Engineer: How does a nanobody grip a site that mixes charged side chains, small polar groups and exposed leucines? That is the surface offered by this DUF600 family protein from Burkholderiaceae.

The target sequence is: MNDHATELVIALAKHVIGQMQITFSGWSEVYIRFDAPSDFQHGVRASYATTSGVQLISTTQHRDFIDGIMRIGTQLRDALSNNGRKFCVGLLRANSRFSYRMDYEWDDPTKWNITKLNGASGFPDGLDALAPLD

The starting nanobody is: QVQLQESGGGLVQAGGSLRLSCAASGYTVSFADMGWYRQAPGKEREFVAAIYDDGFTEYADSVKGRFTISRDNAKNTVYLQMNSLKPEDTAVYYCAAVTSDGEQKEYWGQGTQVTVSS

Folding the sequences together gives this model.
Amino acid sequence: MNDHATELVIALAKHVIGQMQITFSGWSEVYIRFDAPSDFQHGVRASYATTSGVQLISTTQHRDFIDGIMRIGTQLRDALSNNGRKFCVGLLRANSRFSYRMDYEWDDPTKWNITKLNGASGFPDGLDALAPLD
Amino acid sequence: QVQLQESGGGLVQAGGSLRLSCAASGYTVSFADMGWYRQAPGKEREFVAAIYDDGFTEYADSVKGRFTISRDNAKNTVYLQMNSLKPEDTAVYYCAAVTSDGEQKEYWGQGTQVTVSS
């Protein structure tokens, strides 16, 4: 990962953890899914774990938070571009002990979907395949 | 109490179009994640399309380019515009919502039948 991409991940983690500390209580882990099926279409879905289960983060109630993620995610996509190829999904995981990890998907734009529709949990799909945070 | 009512289903020839509606009561659709699912006889229910509270949309690969999900907040209704219908689109179509309040509960409509004849 180049120095600029590293700085962007740090900025993203600071933005996310900072908002979680101010706005939400009782959270243990937060999940931020940035998806970019094209250069012209970007989305953010987010959720967090508590002792009561998983909660989705409303994008309409937290516009500044989501806009910050969108901006950094777009910059990160450009910074990690390799011969015009860019990741299509980025997943930031962070916990309340300030451990975080960024993972990237380059081929499957449906990776790590965050939803509660159709009985889904609200965790990123396929989370079990990722190494746990410290 | 949240209720979802689908309408707009019916019989249509291949290549035709239908617009499904999902009218919500007891909750404002702009604060919900809304989805369309379908189930054909003898098959598992499958994802068709979703519109999230920020307006972001998602589609199953099998319907991309043919189906469009949209939301009309003034009418508290979500639509599924289905174009270029194929016999394999034949199914009962269900509207689903996950609310953003409290427990973030999921609600389903009763379904509407879509039958595409060859």
């Amino acid at each position: 990962m180049n120095d600029h991409a590293t700085e962007l991940v740090i900025a993203l983690a600071k933005h996310v953890i900072g908002q979680m500390q101010i706005t939400f209580s009782g959270w243990s882990e937060v999940y931020i899914r940035f998806d970019a099926p094209s250069d012209f279409q970007h989305g953010v879905r987010a959720s967090y774990a508590t002792t009561s289960g998983v909660q989705l983060i409303s994008t309409t109630q937290h516009r500044d938070f989501i806009d910050g993620i969108m901006r950094i995610g777009t910059q990160l996509r450009d910074a990690l571009s390799n011969n015009g190829r860019k990741f299509c999904v980025g997943l930031l995981r962070a916990n309340s002990r300030f451990s975080y990890r960024m993972d990237y998907e380059w081929d499957d734009p449906t990776k790590w979907n965050i939803t509660k529709l159709n009985g889904a949990s609200g965790f990123p799909d396929g989370l079990d395949a990722l190494a746990p945070l410290d | 109490q949240v209720q979802l009512q689908e309408s707009g289903g019916g019989l249509v020839q291949a290549g035709g179009s239908l617009r499904l509606s999902c009218a919500a009561s007891g909750y404002t659709v702009s604060f919900a994640d809304m989805g369309w699912y379908r189930q054909a006889p003898g098959k598992e229910r499958e994802f068709v399309a979703a519109i999230y509270d920020d307006g972001f949309t998602e589609y199953a690969d099998s319907v991309k380019g043919r189906f469009t999900i949209s939301r009309d907040n003034a009418k508290n209704t979500v639509y599924l515009q289905m174009n270029s219908l194929k016999p394999e689109d034949t199914a009962v179509y269900y509207c689903a919502a996950v609310t953003s309040d409290g427990e973030q509960k999921e609600y389903w409509g009763q379904g509407t039948q879509v039958t595409v004849s060859s």

Analyst: It has to pair the polar groups it buries while covering the hydrophobic ones. All structures and effects here are predicted, and none rests on a binding measurement. Numbering is sequential along each chain, with no antibody scheme. Each step is compared with the incumbent, the best design so far.

Engineer: The first step changes binder alanine 50 to leucine in CDR2 and valine 98 to alanine in CDR3. Ala50 grazes target Leu117, while Val98 rests against Lys116 and Leu117.

Analyst: Computed binding goes down, and no reliable pose emerges. Trimming the valine may remove useful packing, or the leucine may crowd its neighbours, but the two effects cannot be separated.

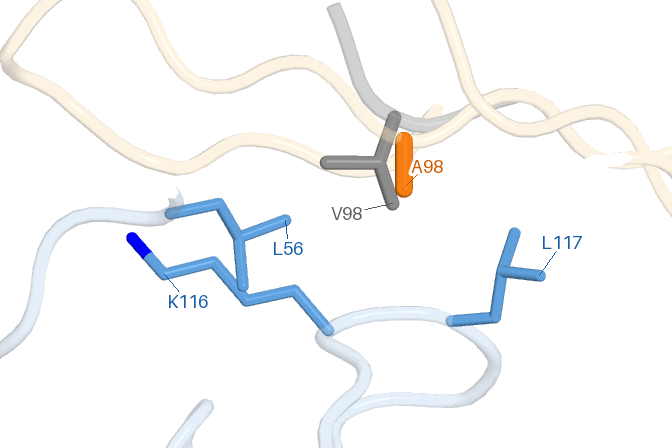
Valine 98 to alanine, overlaid on the earlier pose near target Leu56, Lys116 and Leu117, with the old side chain gray, the new one orange and target residues blue. In every panel, a dashed line is a polar contact in that particular model; the description keeps to bonds found in a majority of the models.

Engineer: What about tyrosine 52 to histidine with phenylalanine 56 to threonine, both in CDR2? Tyr52 lies against target Arg45, and Phe56 covers target Asp35, Gln41 and Gly43.

Analyst: The pair comes out behind in the prediction, with its placement uncertain. Both replacements shrink a broad aromatic surface, so lost packing is a plausible cause.

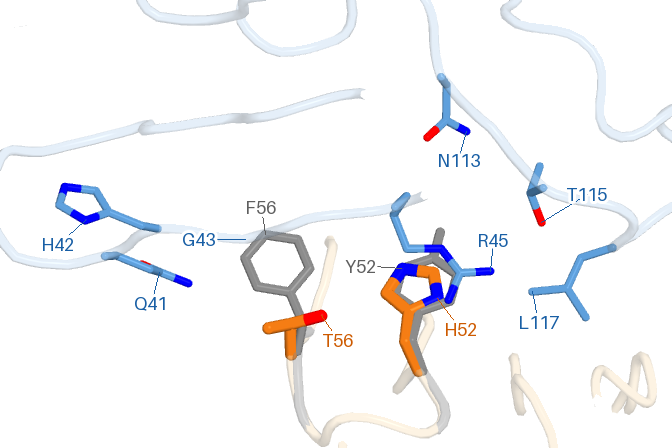
Tyrosine 52 to histidine and phenylalanine 56 to threonine, overlaid on the earlier pose near target Gln41, Gly43 and Arg45.

Engineer: Suppose we change that same phenylalanine 56 to glutamate, plus alanine 96 to tyrosine in CDR3, where the alanine just brushes target Leu117.

Analyst: Predicted affinity decreases, so the starting design remains the incumbent. There is no dependable pose, but target Asp35 could repel the glutamate, and the tyrosine might not fit.

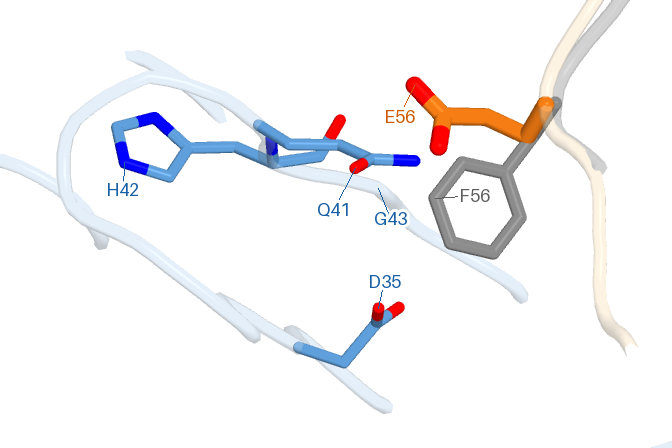
Phenylalanine 56 to glutamate, overlaid on the earlier pose near target Asp35, Gln41, His42 and Gly43.

Engineer: Next come phenylalanine 31 to leucine in CDR1 and threonine 57 to alanine in CDR2. The old residues only skim target Thr60 and Gln41, respectively.

Analyst: Computed binding goes up, and both replacements enter the incumbent. Leu31 still only skims Thr60, and Ala57 has no lasting contact with the target, so the contacts don't explain the gain.

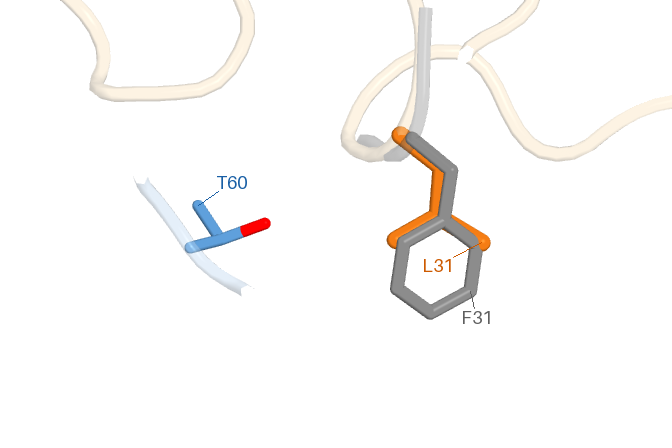
Phenylalanine 31 to leucine, beside target Thr60.

Engineer: How does glutamate 103 to tyrosine fare? That CDR3 glutamate makes marginal contact with target Lys116.

Analyst: It comes out far behind in the prediction and has no convincing pose. So small a contact hardly accounts for that, though a bulky ring might disturb the loop's shape.

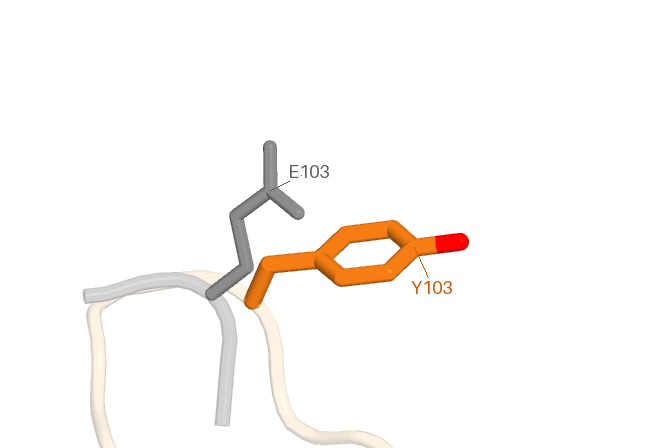
Glutamate 103 to tyrosine, overlaid on the earlier pose, with no target residue near enough to draw.

Engineer: In CDR2, Asp54 leans on target Thr59. What happens on changing aspartate 54 to asparagine?

Analyst: Predicted affinity decreases sharply, and the binder's position becomes unclear. Asparagine is nearly the same size but neutral, which suggests that the charge or hydrogen-bonding pattern matters, even without a salt bridge to the target.

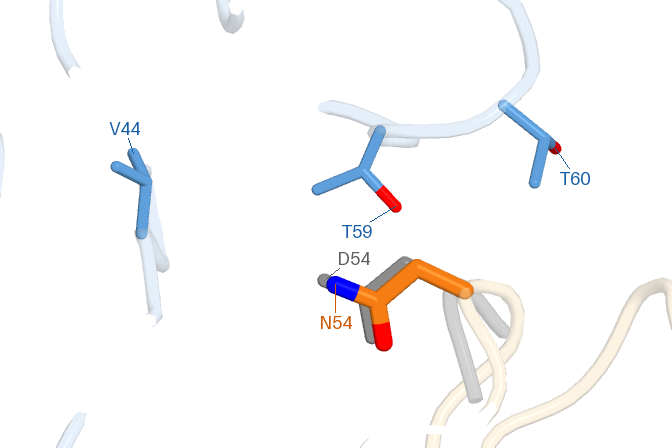
Aspartate 54 to asparagine, overlaid on the earlier pose near target Val44, Thr59 and Thr60.

Engineer: And next door, aspartate 53 to lysine? The aspartate forms a salt bridge with target Arg45, hydrogen-bonds to Ser58 and Thr59, and sits against Thr60.

Analyst: Computed binding goes down steeply, with no trustworthy pose. Lysine probably brings a positive charge close to the arginine, and it cannot accept hydrogen bonds as the carboxylate does.

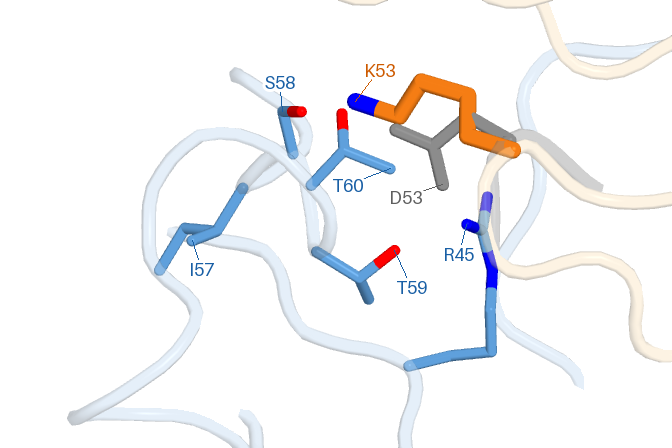
Aspartate 53 to lysine, overlaid on the earlier pose near target Arg45, Ser58, Thr59 and Thr60.

Engineer: What does tyrosine 52 to threonine do alone? This is the binder ring lying against target Arg45.

Analyst: The variant comes out far behind in the prediction and cannot be placed reliably. A short, branched side chain probably cannot match the broad face that a ring offers arginine.

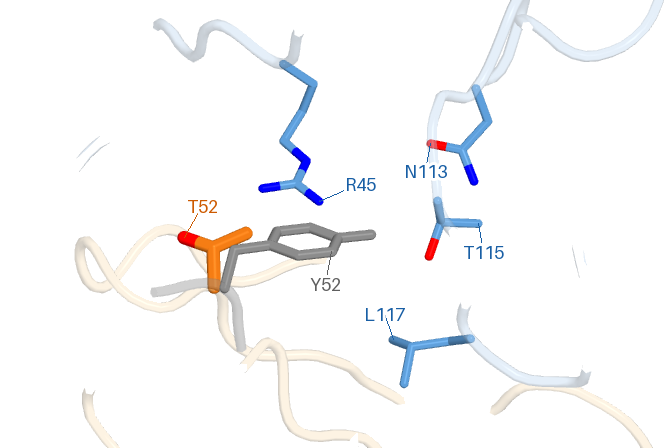
Tyrosine 52 to threonine, overlaid on the earlier pose near target Arg45, Asn113 and Leu117.

Engineer: Now take that tyrosine 52 to aspartate, with glutamine 104 to leucine in CDR3. Gln104 nestles against target Gln55 and Leu56, hydrogen-bonding to the Leu56 backbone and to Lys116.

Analyst: Predicted affinity decreases greatly, and the pose is unresolved. Any attraction between aspartate and target Arg45 seems insufficient to offset removing both the ring and the glutamine's amide, though neither loss can be singled out.

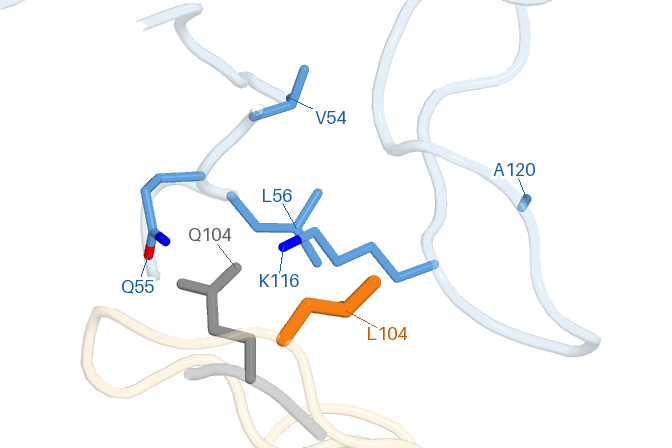
Glutamine 104 to leucine, overlaid on the earlier pose near target Gln55, Leu56 and Lys116.

Engineer: Back in CDR1, what of leucine 31 to serine, where the leucine scarcely reaches target Thr60?

Analyst: Computed binding is about level, and the incumbent keeps Leu31. Serine makes the same glancing contact, so this peripheral position seems not to need a hydrophobic side chain.

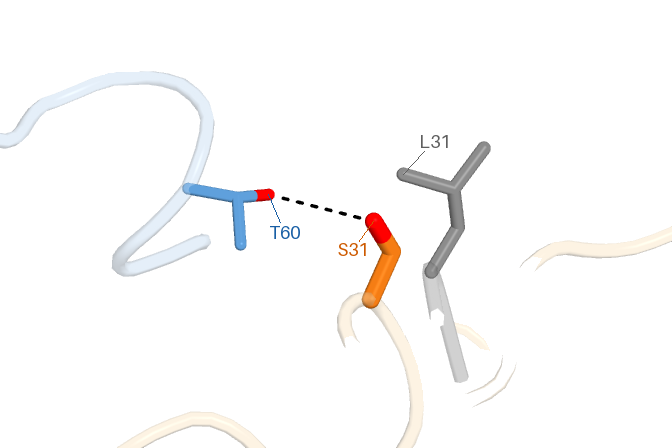
Leucine 31 to serine, beside target Thr60.

Engineer: Then alanine 97 to valine in CDR3? The alanine has only a faint contact with target Leu117.

Analyst: That comes out behind in the prediction, without a settled pose. The contacts offer little explanation, but the base of the loop may lack room for a branched side chain.

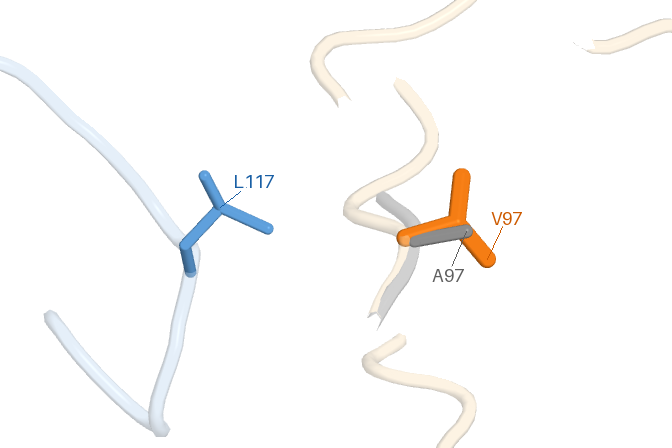
Alanine 97 to valine, overlaid on the earlier pose near target Leu117.

Engineer: Consider phenylalanine 56 to tyrosine with glutamate 103 to histidine. In the incumbent, Phe56 rests on target Asp35 and Glu103 grazes target Lys116.

Analyst: Predicted affinity increases, and both replacements are carried forward. Tyr56 hydrogen-bonds to target Asp35 and lies against it, His42 and Gly43, while His103 makes no persistent target contact. Elsewhere, binder Asp53 loses its salt bridge to target Arg45 but gains a hydrogen bond to Thr60, and the backbone of binder Gly102 gains one to target Gln55. Keeping the ring while adding a donor for the carboxylate is an appealing explanation, but this step doesn't isolate it.

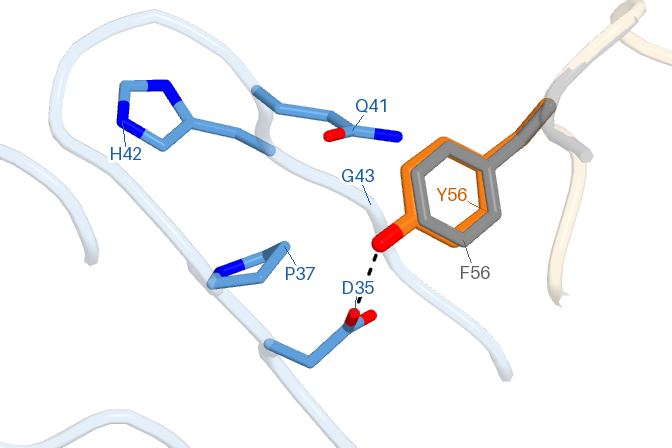
Phenylalanine 56 to tyrosine, among target Asp35, Pro37, Gln41, His42 and Gly43.

Engineer: What follows from serine 100 to leucine? This CDR3 serine hardly meets target Gln61.

Analyst: Computed binding goes up substantially, making this the incumbent. Leu100 settles against target Leu56 and Ser58, and its backbone hydrogen-bonds to Gln61. The larger side chain probably buries hydrophobic surface that serine leaves exposed.

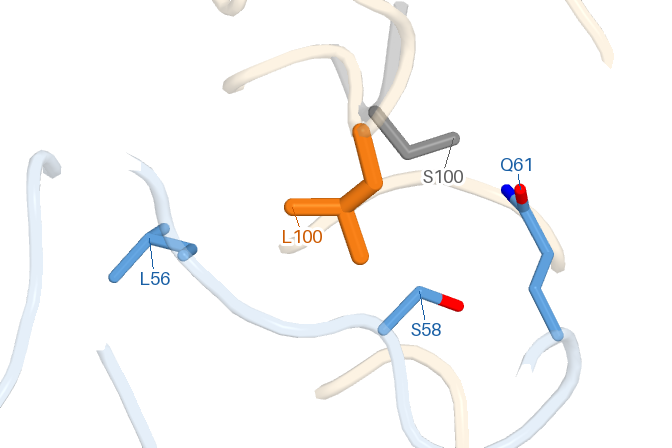
Serine 100 to leucine, with target Leu56, Ser58 and Gln61.

Engineer: And glycine 102 to leucine, in the same loop? The glycine touches target Gln55 only lightly.

Analyst: Predicted affinity is essentially unchanged, so Gly102 stays. Leucine touches Gln55 just as lightly, apparently finding no surface to bury.

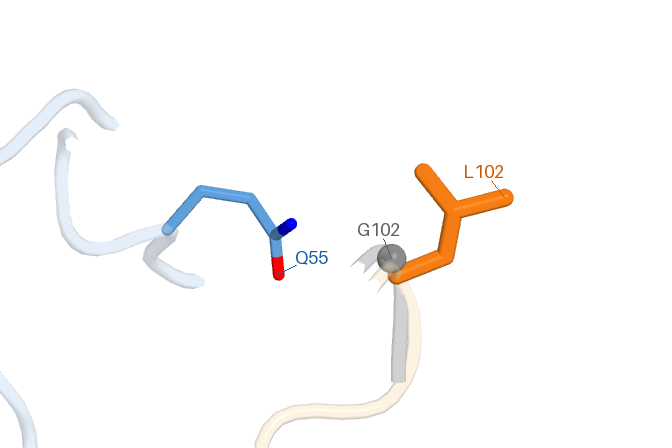
Glycine 102 to leucine, beside target Gln55.

Engineer: How about tyrosine 52 to phenylalanine with glutamine 104 to leucine? Tyr52 still lies on target Arg45, and Gln104 retains its packing and its hydrogen bonds to target Lys116 and the Leu56 backbone.

Analyst: The pair comes out far behind in the prediction, and the binder sits differently. Phe52 contacts target Arg45, Leu56 and Ser58, while Leu104 lands on target Arg63, Ile66, Asp67 and Met70. Leucine's side chain cannot make hydrogen bonds, which may release an anchor, although the missing tyrosine hydroxyl could also contribute. New hydrophobic contacts need not mean a better design.

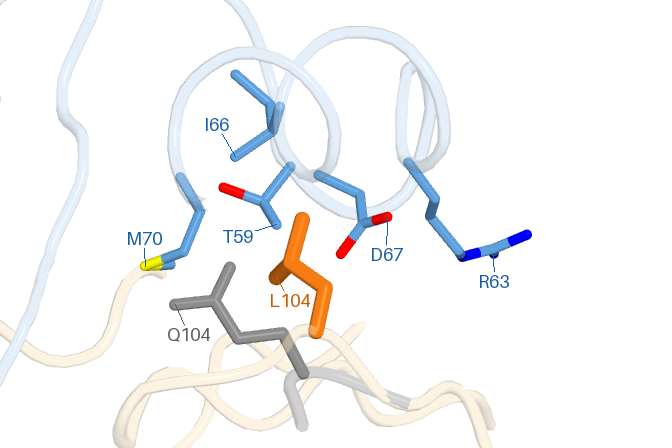
Glutamine 104 to leucine, with the old binder overlaid on the new pose near target Arg63, Ile66, Asp67 and Met70.

Engineer: What about aspartate 53 to threonine? The aspartate now hydrogen-bonds to target Ser58 and Thr60 and to the backbones of Thr59 and Thr60, fitting against both threonines.

Analyst: Computed binding goes down, and the incumbent stands. Thr53 hydrogen-bonds only to target Thr59. A hydroxyl probably cannot sustain the network that a carboxylate supports.

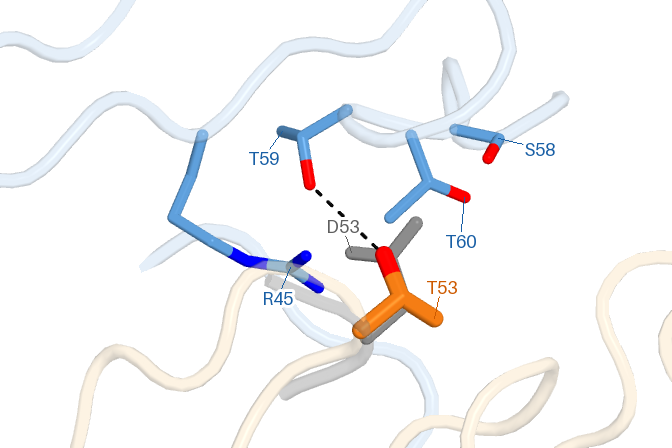
Aspartate 53 to threonine, with target Arg45, Ser58, Thr59 and Thr60.

Engineer: Which design is best overall?

Analyst: The one combining phenylalanine 31 to leucine, phenylalanine 56 to tyrosine, threonine 57 to alanine, serine 100 to leucine and glutamate 103 to histidine. It comes out far ahead of the start in the prediction, with a confidently modelled interface.

Its sequence is: QVQLQESGGGLVQAGGSLRLSCAASGYTVSLADMGWYRQAPGKEREFVAAIYDDGYAEYADSVKGRFTISRDNAKNTVYLQMNSLKPEDTAVYYCAAVTLDGHQKEYWGQGTQVTVSS

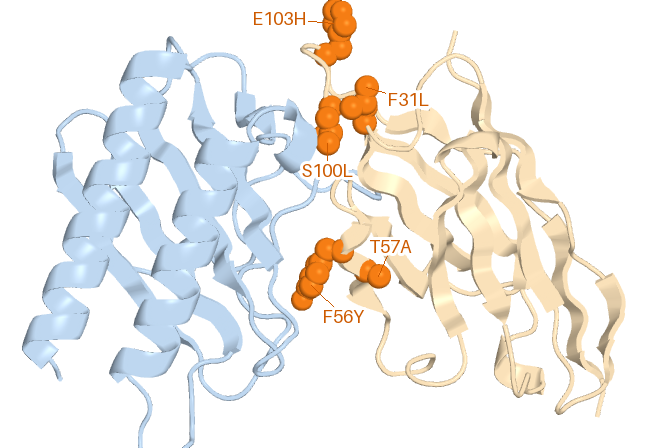
The final complex, with the target pale blue, the binder pale orange and side chains that differ from the start as orange spheres.

Engineer: So what does this target want from a binder?

Analyst: In CDR2, the predictions favor aspartates at 53 and 54, facing the target's Ser58 to Thr60 stretch. They also favor tyrosine at 52 against target Arg45, and tyrosine at 56, whose ring and hydroxyl suit the surface around target Asp35. In CDR3, they favor leucine at 100 against target Leu56, valine at 98 against Lys116 and Leu117, and a hydrogen-bonding glutamine at 104. The evidence for 56, 98 and 104 comes only from paired replacements.

Other modelled contacts go untested. Binder Asp33 and Glu58 form salt bridges with target Arg45 and Arg33, respectively, though Glu58 also sits near the like charge of target Asp35. The binder's Tyr37, Arg45, Glu106 and Trp108 hold the target loop around Asn118.

The predictions argue against lysine or threonine at binder position 53, asparagine at 54, giving up the rings at 52 and 56, valine at 97, tyrosine at 103 and probably leucine at 104. They favor adding hydrophobic bulk where it reaches a hydrophobic partner and leaves the polar anchors intact.